The target was PqqD from Actinomycetes, a peptide chaperone in pyrroloquinoline quinone biosynthesis, and the binder was a nanobody. The sequence used may represent only one domain of PqqD.

Target sequence: MERPVLGRGVRLIYDKTRQTHVVLHPEGVLVPNRTAVSVLELCDGVTTVPGIAEALGATYAGVREEEVGAVLARLAENGVVRWT

Starting nanobody: QVQLVESGGGLVQAGGSLRLSCAASGNLGDYNIYGWYRQTPGSQRELVATITIRRRTGAGNTNYVDSVKGRFTISGDNAKNTVYLQMSSLKPEDTAVYYCNLLDGPEGSPLSRAYWGQGTQVTVSS

The predicted pose of the binder on its target:
């Protein structure tokens, strides 16, 4: 049962200059796309991948668990999220 | 790692022209969004213009804020990893430090890497 949380030393903050969120990573600054921000805001270490997909489905049409999993996999590859 | 170096700033009379350059060095990905921003003391940086560059096909979409449309042109030289801001009909209000920004990464990725240059001063005298 995979439960994503922000990686060690990683913070998601709002960047007023870009008028969007940025990911502060120990090795640099990353700019997530709109979908990635929505997923990251639900990465609390408690909510499962199916739970994240269900929560996003309340706001967006056509949300699939497989697509959420693919976004999380790319975030994990970059050290932005980790699994608990 | 990518570094950005701006150049071309200086002092110019109102109505004059300057061309700013932003040279990128390091490992660039396939999809780059460059932006010029400017900042006056006590204010936040504001966007001036953007250009999208794909390594395989070159320069794509450009965008400008209303206050510079018709006066500024952003362009790119893909072979040199350099973007330019041609500034014409300069006004005292254009006085600012101009910063180059790059969002770099694979096209379609949920994440891009962000880089800033150190800035170049533009001063327009009346």

The site on PqqD combined a strand from Val29 to Pro32, a helical surface including Arg74, Leu75 and Asn78, and loop residues Lys16 to Arg18 and Asn33. The nanobody's CDR3 loop lay along the strand, while its framework residues Tyr37, Gln44 and Trp116 met the Lys16 to Arg18 loop. Numbering is sequential along each chain and follows no antibody scheme. Every structure and every effect on binding described here was computed, and none was measured. Each mutant was compared with the parent sequence, the best design up to that point, and all mutations were in the nanobody's CDR3.

Leu103Tyr came out behind in the prediction. Leucine had rested against the target's Val31, and with tyrosine the complex could not be modelled reliably. A larger, polar-tipped ring may be a poor partner for that small hydrophobic side chain.

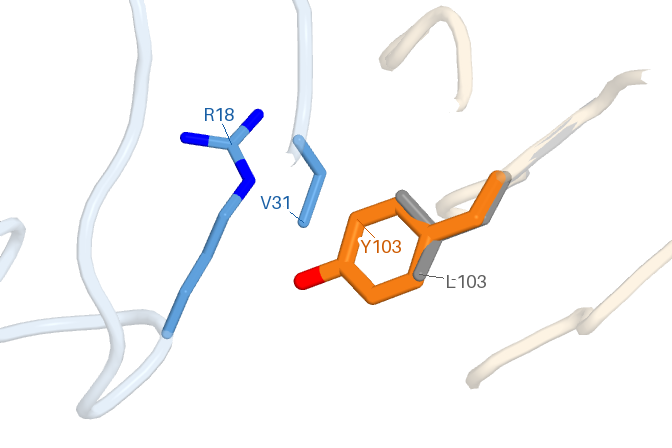
Leu103Tyr near the target's Arg18 and Val31, with the old side chain in gray, the new one in orange and target residues in blue. In every panel, a dashed line is a polar contact in that particular model; the discussion ignores those that don't recur across predictions.

Leu103Phe together with Leu111Trp gave a large predicted loss. Besides the contact of Leu103 with Val31, this disturbed Leu111, which had nestled among the target's Leu30, Pro32, Leu75 and Asn78. No dependable binding geometry emerged, and either bulky ring could have been responsible.

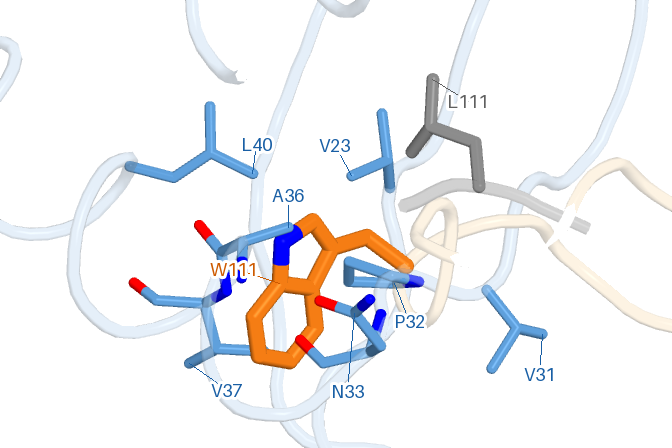
Leu111Trp, laid onto the parent's pose, with target residues including Val23, Val31, Pro32 and Ala36.

Ser109Leu was predicted to bind much more weakly. Serine had only grazed the target's Asn33 and Arg74, yet the mutant's placement became uncertain. Such faint contacts do not explain so large an effect.

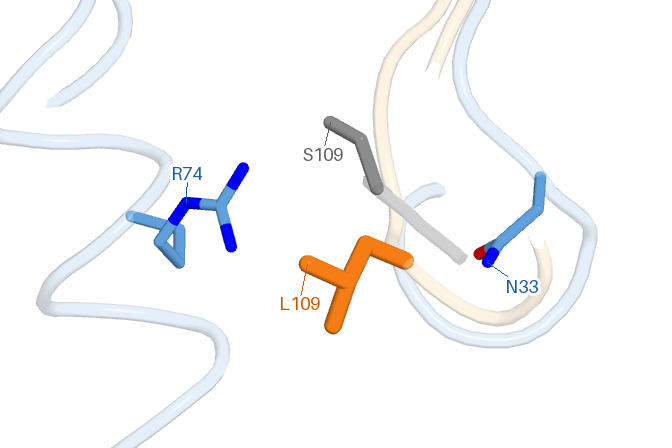
Ser109Leu beside the target's Asn33 and Arg74.

Ser112Thr produced a predicted gain. Threonine preserved the backbone-to-backbone hydrogen bond with the target's Val31 and added a further hydrogen bond to that residue's backbone, which may have secured the loop against the strand. This mutant became the parent sequence.

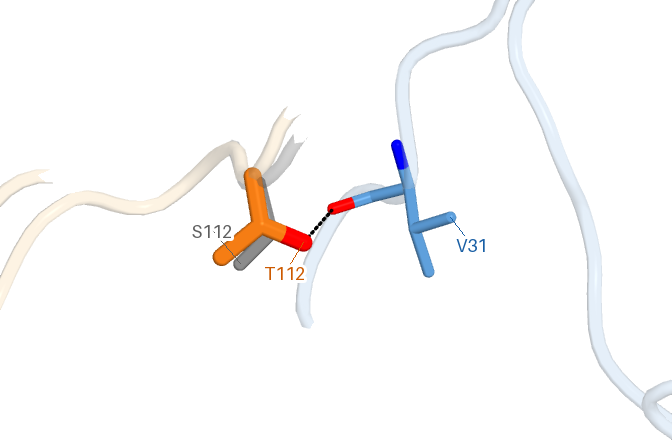
Ser112Thr and the target's Val31.

Leu111Phe with Thr112Gln came out ahead in the prediction. Phenylalanine met the same target residues as leucine had: Leu30, Pro32, Leu75 and Asn78. Glutamine kept the backbone pairing with Val31 but gave up threonine's extra bond, while the nanobody's Arg113 gained a hydrogen bond to the target's Asn78. The benefit could not be assigned to either mutation from this pair, and both were carried forward.

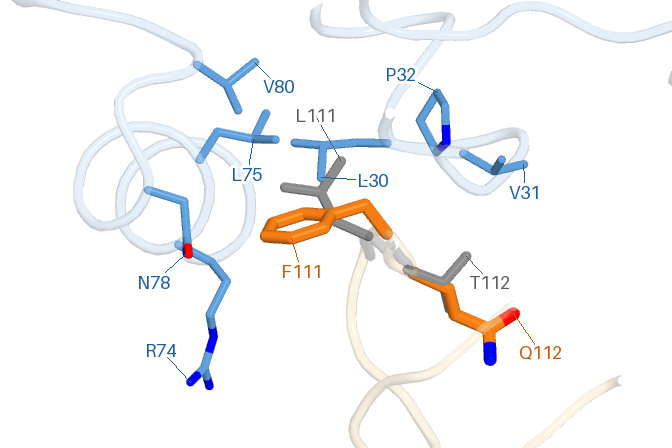
Leu111Phe and Thr112Gln with target residues including Leu30, Val31, Pro32, Leu75 and Asn78.

Asn101Ser was predicted to bind more tightly. Asparagine had just brushed the target's Arg18, and serine made no lasting contact with PqqD, so the contacts leave the gain unexplained. Ser101 joined the parent sequence.

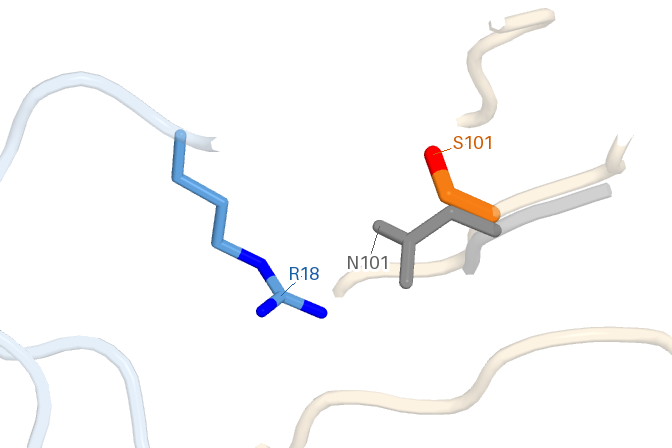
Asn101Ser near the target's Arg18.

Pairing Pro110Glu with Gln112Trp led to a predicted loss. Proline had leaned on the target's Arg74 and formed a backbone hydrogen bond with Asn33. Glutamate retained both, added a salt bridge to Arg74 and reached Ala36 and Val71, while tryptophan kept the Val31 bond and touched Asn33. However, the bond from the nanobody's Arg113 to Asn78 disappeared. Proline restricts backbone motion, so a looser loop may have offset the new contacts, though tryptophan could also have contributed.

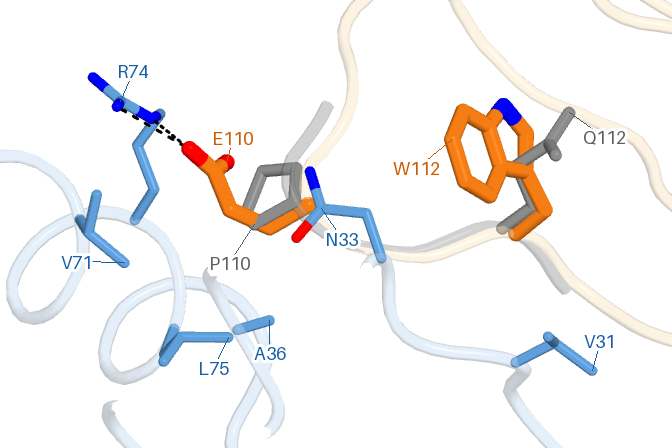
Pro110Glu and Gln112Trp with the target's Val31, Asn33, Ala36, Val71, Arg74 and Leu75.

Ala114Tyr fell far behind in the prediction. Alanine had sat against the target's Val29 and paired with its backbone, whereas the tyrosine mutant had no trustworthy docked arrangement. A position held so close to the strand probably has little room for a ring.

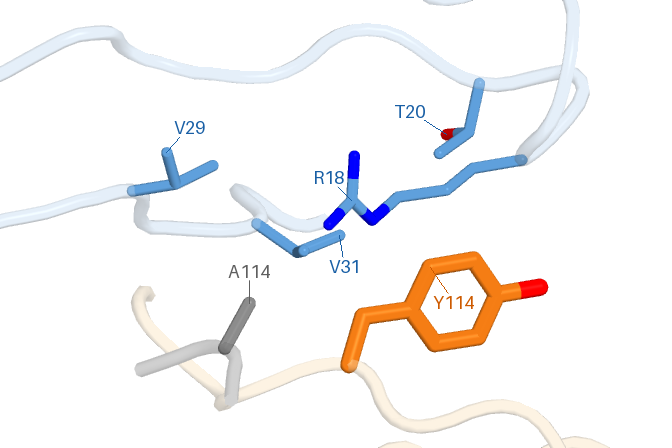
Ala114Tyr among the target's Arg18, Thr20, Val29 and Val31.

Reverting position 111 with Phe111Leu left predicted binding essentially unchanged. In the current parent, phenylalanine touched the target's Leu30, Leu75 and Asn78. Leucine covered these and Pro32 as well, although Arg113 lost its bond to Asn78. Either hydrophobic residue apparently suited the patch, and that bond seemed dispensable here. The parent kept Phe111.

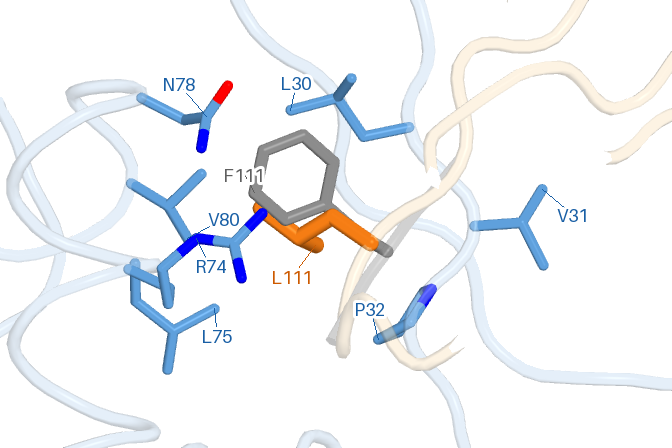
Phe111Leu with target residues including Leu30, Pro32, Leu75 and Asn78.

Pro110Gln plus Arg113His was predicted to bind more weakly. Glutamine maintained the Asn33 bond and the Arg74 contact, reached the target's Val71 and Leu75, and hydrogen-bonded to the Val71 backbone. Histidine still lay against Leu30 but lacked arginine's bond to Asn78. Extra contacts at 110 again accompanied a loss, although the two mutations could not be separated.

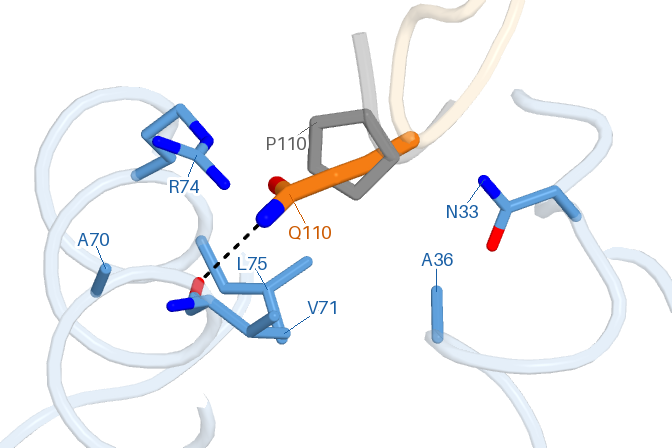
Pro110Gln with target residues including Asn33, Val71, Arg74 and Leu75.

For Ser109Tyr combined with Phe111Ser, the predicted loss was large, and the model gave no clear placement for the nanobody. Ser109 had been peripheral, but Phe111 had covered the target's Leu30 and Leu75, which a small polar serine would be expected to leave exposed. This pair alone could not establish the cause.

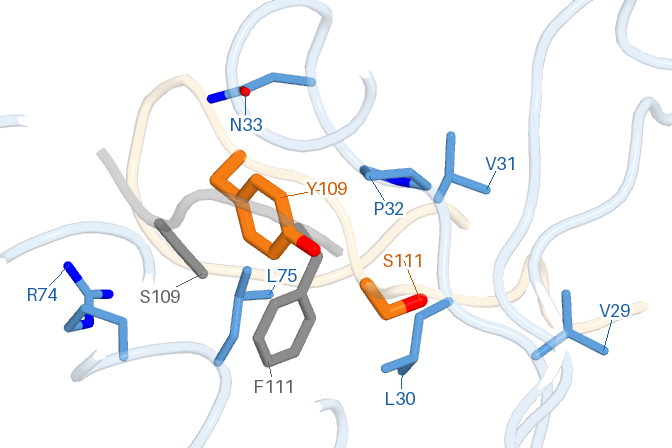
Phe111Ser and Ser109Tyr, laid onto the parent's pose, with target residues including Leu30, Pro32, Asn33, Arg74 and Leu75.

Arg113Ala was predicted to bind far more weakly. Arginine had lain against the target's Leu30 and hydrogen-bonded to Asn78, and with alanine the complex was no longer well defined. Since Phe111Leu had shed the same bond at no evident cost, the long side chain's coverage of Leu30 may have mattered more.

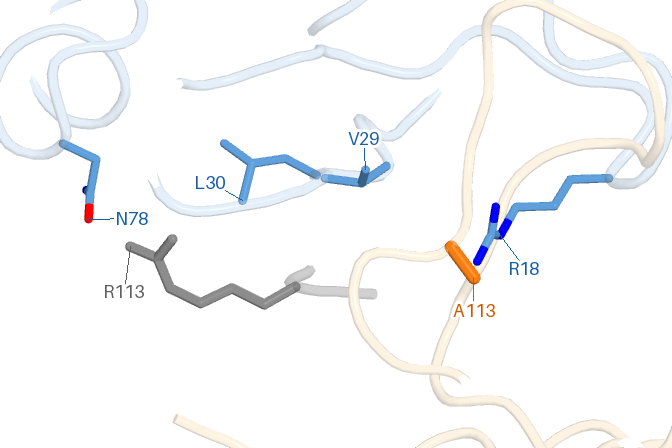
Arg113Ala, laid onto the parent's pose, with the target's Arg18, Val29, Leu30 and Asn78.

Pro110Val with Phe111Met came out behind in the prediction. Valine held the backbone bond to the target's Asn33 but lost proline's contact with Arg74. Methionine kept Leu30 and Leu75 and reached Val23, Pro32 and Val80, but no longer touched Asn78, to which Arg113 also lost its bond. Wider hydrophobic contact was not enough, and neither mutation could be singled out.

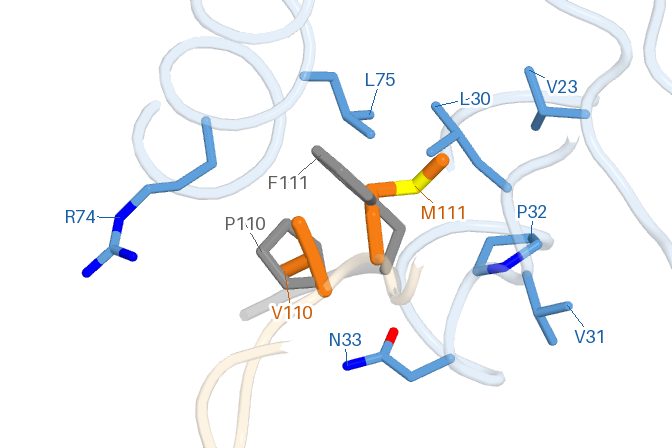
Phe111Met and Pro110Val with target residues including Val23, Leu30, Pro32, Asn33, Arg74 and Leu75.

A predicted loss followed Pro110Thr with Arg113Gln. Threonine kept the Asn33 bond, touched the target's Leu75 and hydrogen-bonded to Arg74, where proline had simply rested. Glutamine only skimmed Val29 and Leu30, giving up arginine's firmer contact and its bond to Asn78. Poorer coverage of the strand, the absence of proline or both may have been to blame.

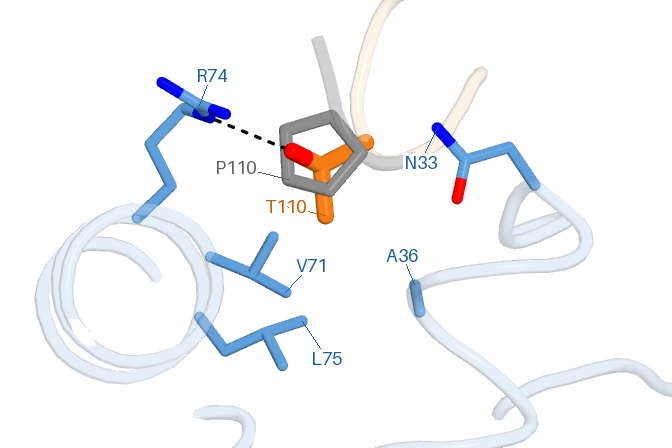
Pro110Thr with the target's Asn33, Ala36, Val71, Arg74 and Leu75.

Ser109Tyr on its own made no appreciable difference to predicted binding, and the parent kept serine. The ring settled against the target's Arg74, which serine had scarcely reached. This pointed to Phe111Ser as the likely cause of the earlier double mutant's large loss. It also suggested that size alone did not account for the Ser109Leu result, although that mutant had a different parent.

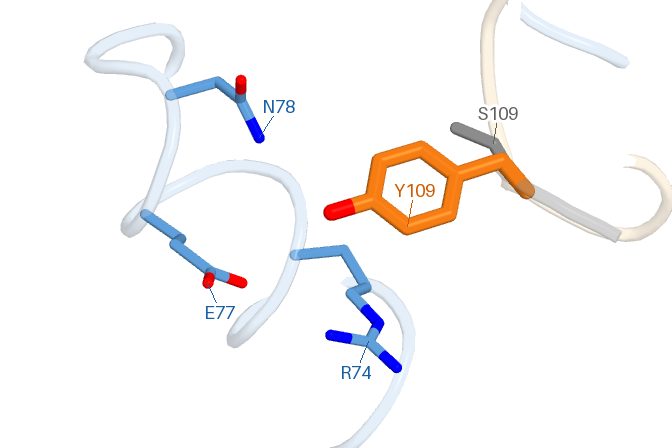
Ser109Tyr near the target's Arg74, Glu77 and Asn78.

Ala114Pro was predicted to bind more weakly. Proline touched the target's Val31 as well as Val29, and the nanobody's Pro110 gained contact with Leu75, but the backbone hydrogen bond to Val29 vanished. Proline has no amide hydrogen to donate, and the added contacts apparently did not compensate for the broken strand pairing.

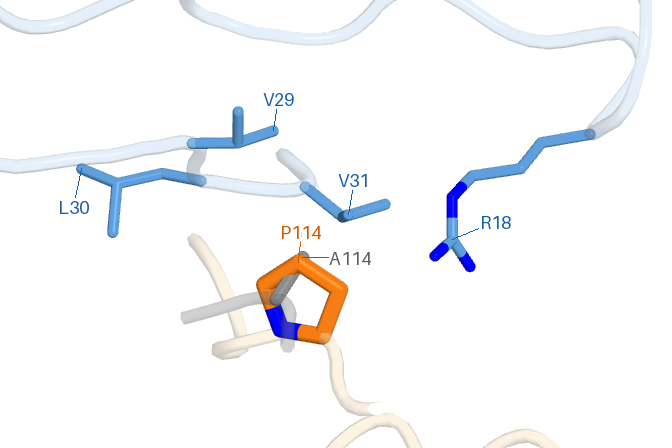
Ala114Pro with the target's Arg18, Val29, Leu30 and Val31.

Leu103Glu brought a large predicted loss and left the nanobody's position unresolved. It put a charged carboxylate where leucine had met the target's hydrophobic Val31. Together with the tyrosine result, this suggested a preference for a nonpolar side chain of moderate size.

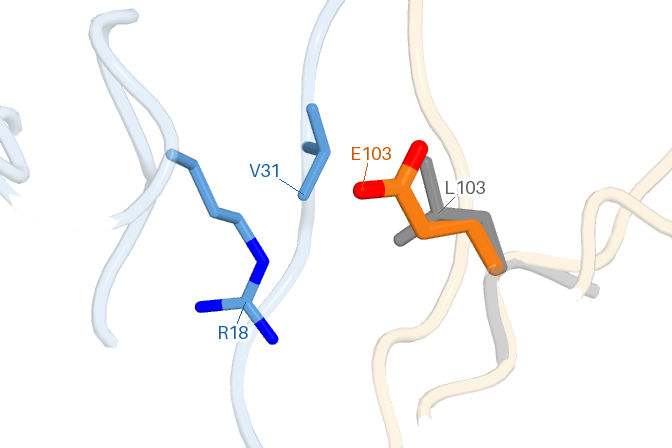
Leu103Glu, laid onto the parent's pose, with the target's Arg18 and Val31.

The best design overall carried Asn101Ser, Leu111Phe and Ser112Gln, the last by way of threonine. It came out far ahead of the starting nanobody in the prediction, with a confidently modelled interface.

Final nanobody: QVQLVESGGGLVQAGGSLRLSCAASGNLGDYNIYGWYRQTPGSQRELVATITIRRRTGAGNTNYVDSVKGRFTISGDNAKNTVYLQMSSLKPEDTAVYYCSLLDGPEGSPFQRAYWGQGTQVTVSS

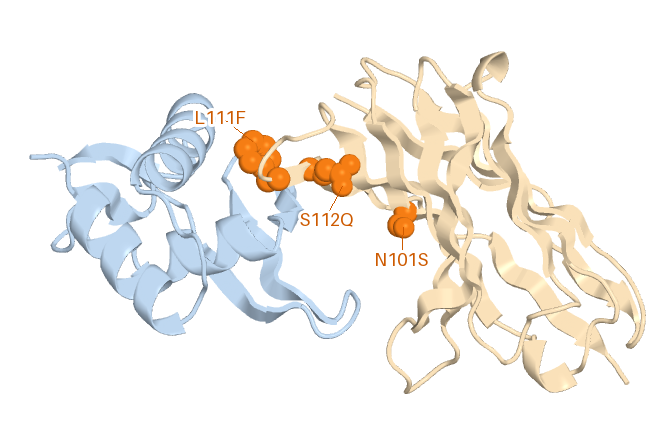
The final complex, with the target in pale blue, the nanobody in pale orange and side chains that differ from the start as orange spheres.

The predictions favored a CDR3 that followed PqqD's strand, with backbone hydrogen bonds from binder positions 110, 112 and 114 to the target's Asn33, Val31 and Val29. Among the side chains, they favored leucine at 103 against Val31, phenylalanine or leucine at 111 over Leu30 and Leu75, arginine at 113 along Leu30, and a small alanine at 114. Glutamine served at 112, where threonine had also beaten serine, and serine was preferred to asparagine at 101 for reasons the contacts did not reveal. The framework's Tyr37, Arg45 and Trp116 supported the final interface at the target's Thr17 and Arg18, but were never varied.

Proline at 110 looked worth keeping, since every mutant lacking it came out behind in the prediction, though each also carried another mutation. The predictions argued against tyrosine or glutamate at 103, leucine at 109, a small polar residue at 111, a truncated side chain at 113, and a bulky ring or proline at 114. Added contacts, even a salt bridge to Arg74, did not reliably bring a predicted gain, and the best-placed designs were those that preserved the strand pairing and kept its hydrophobic neighbors covered.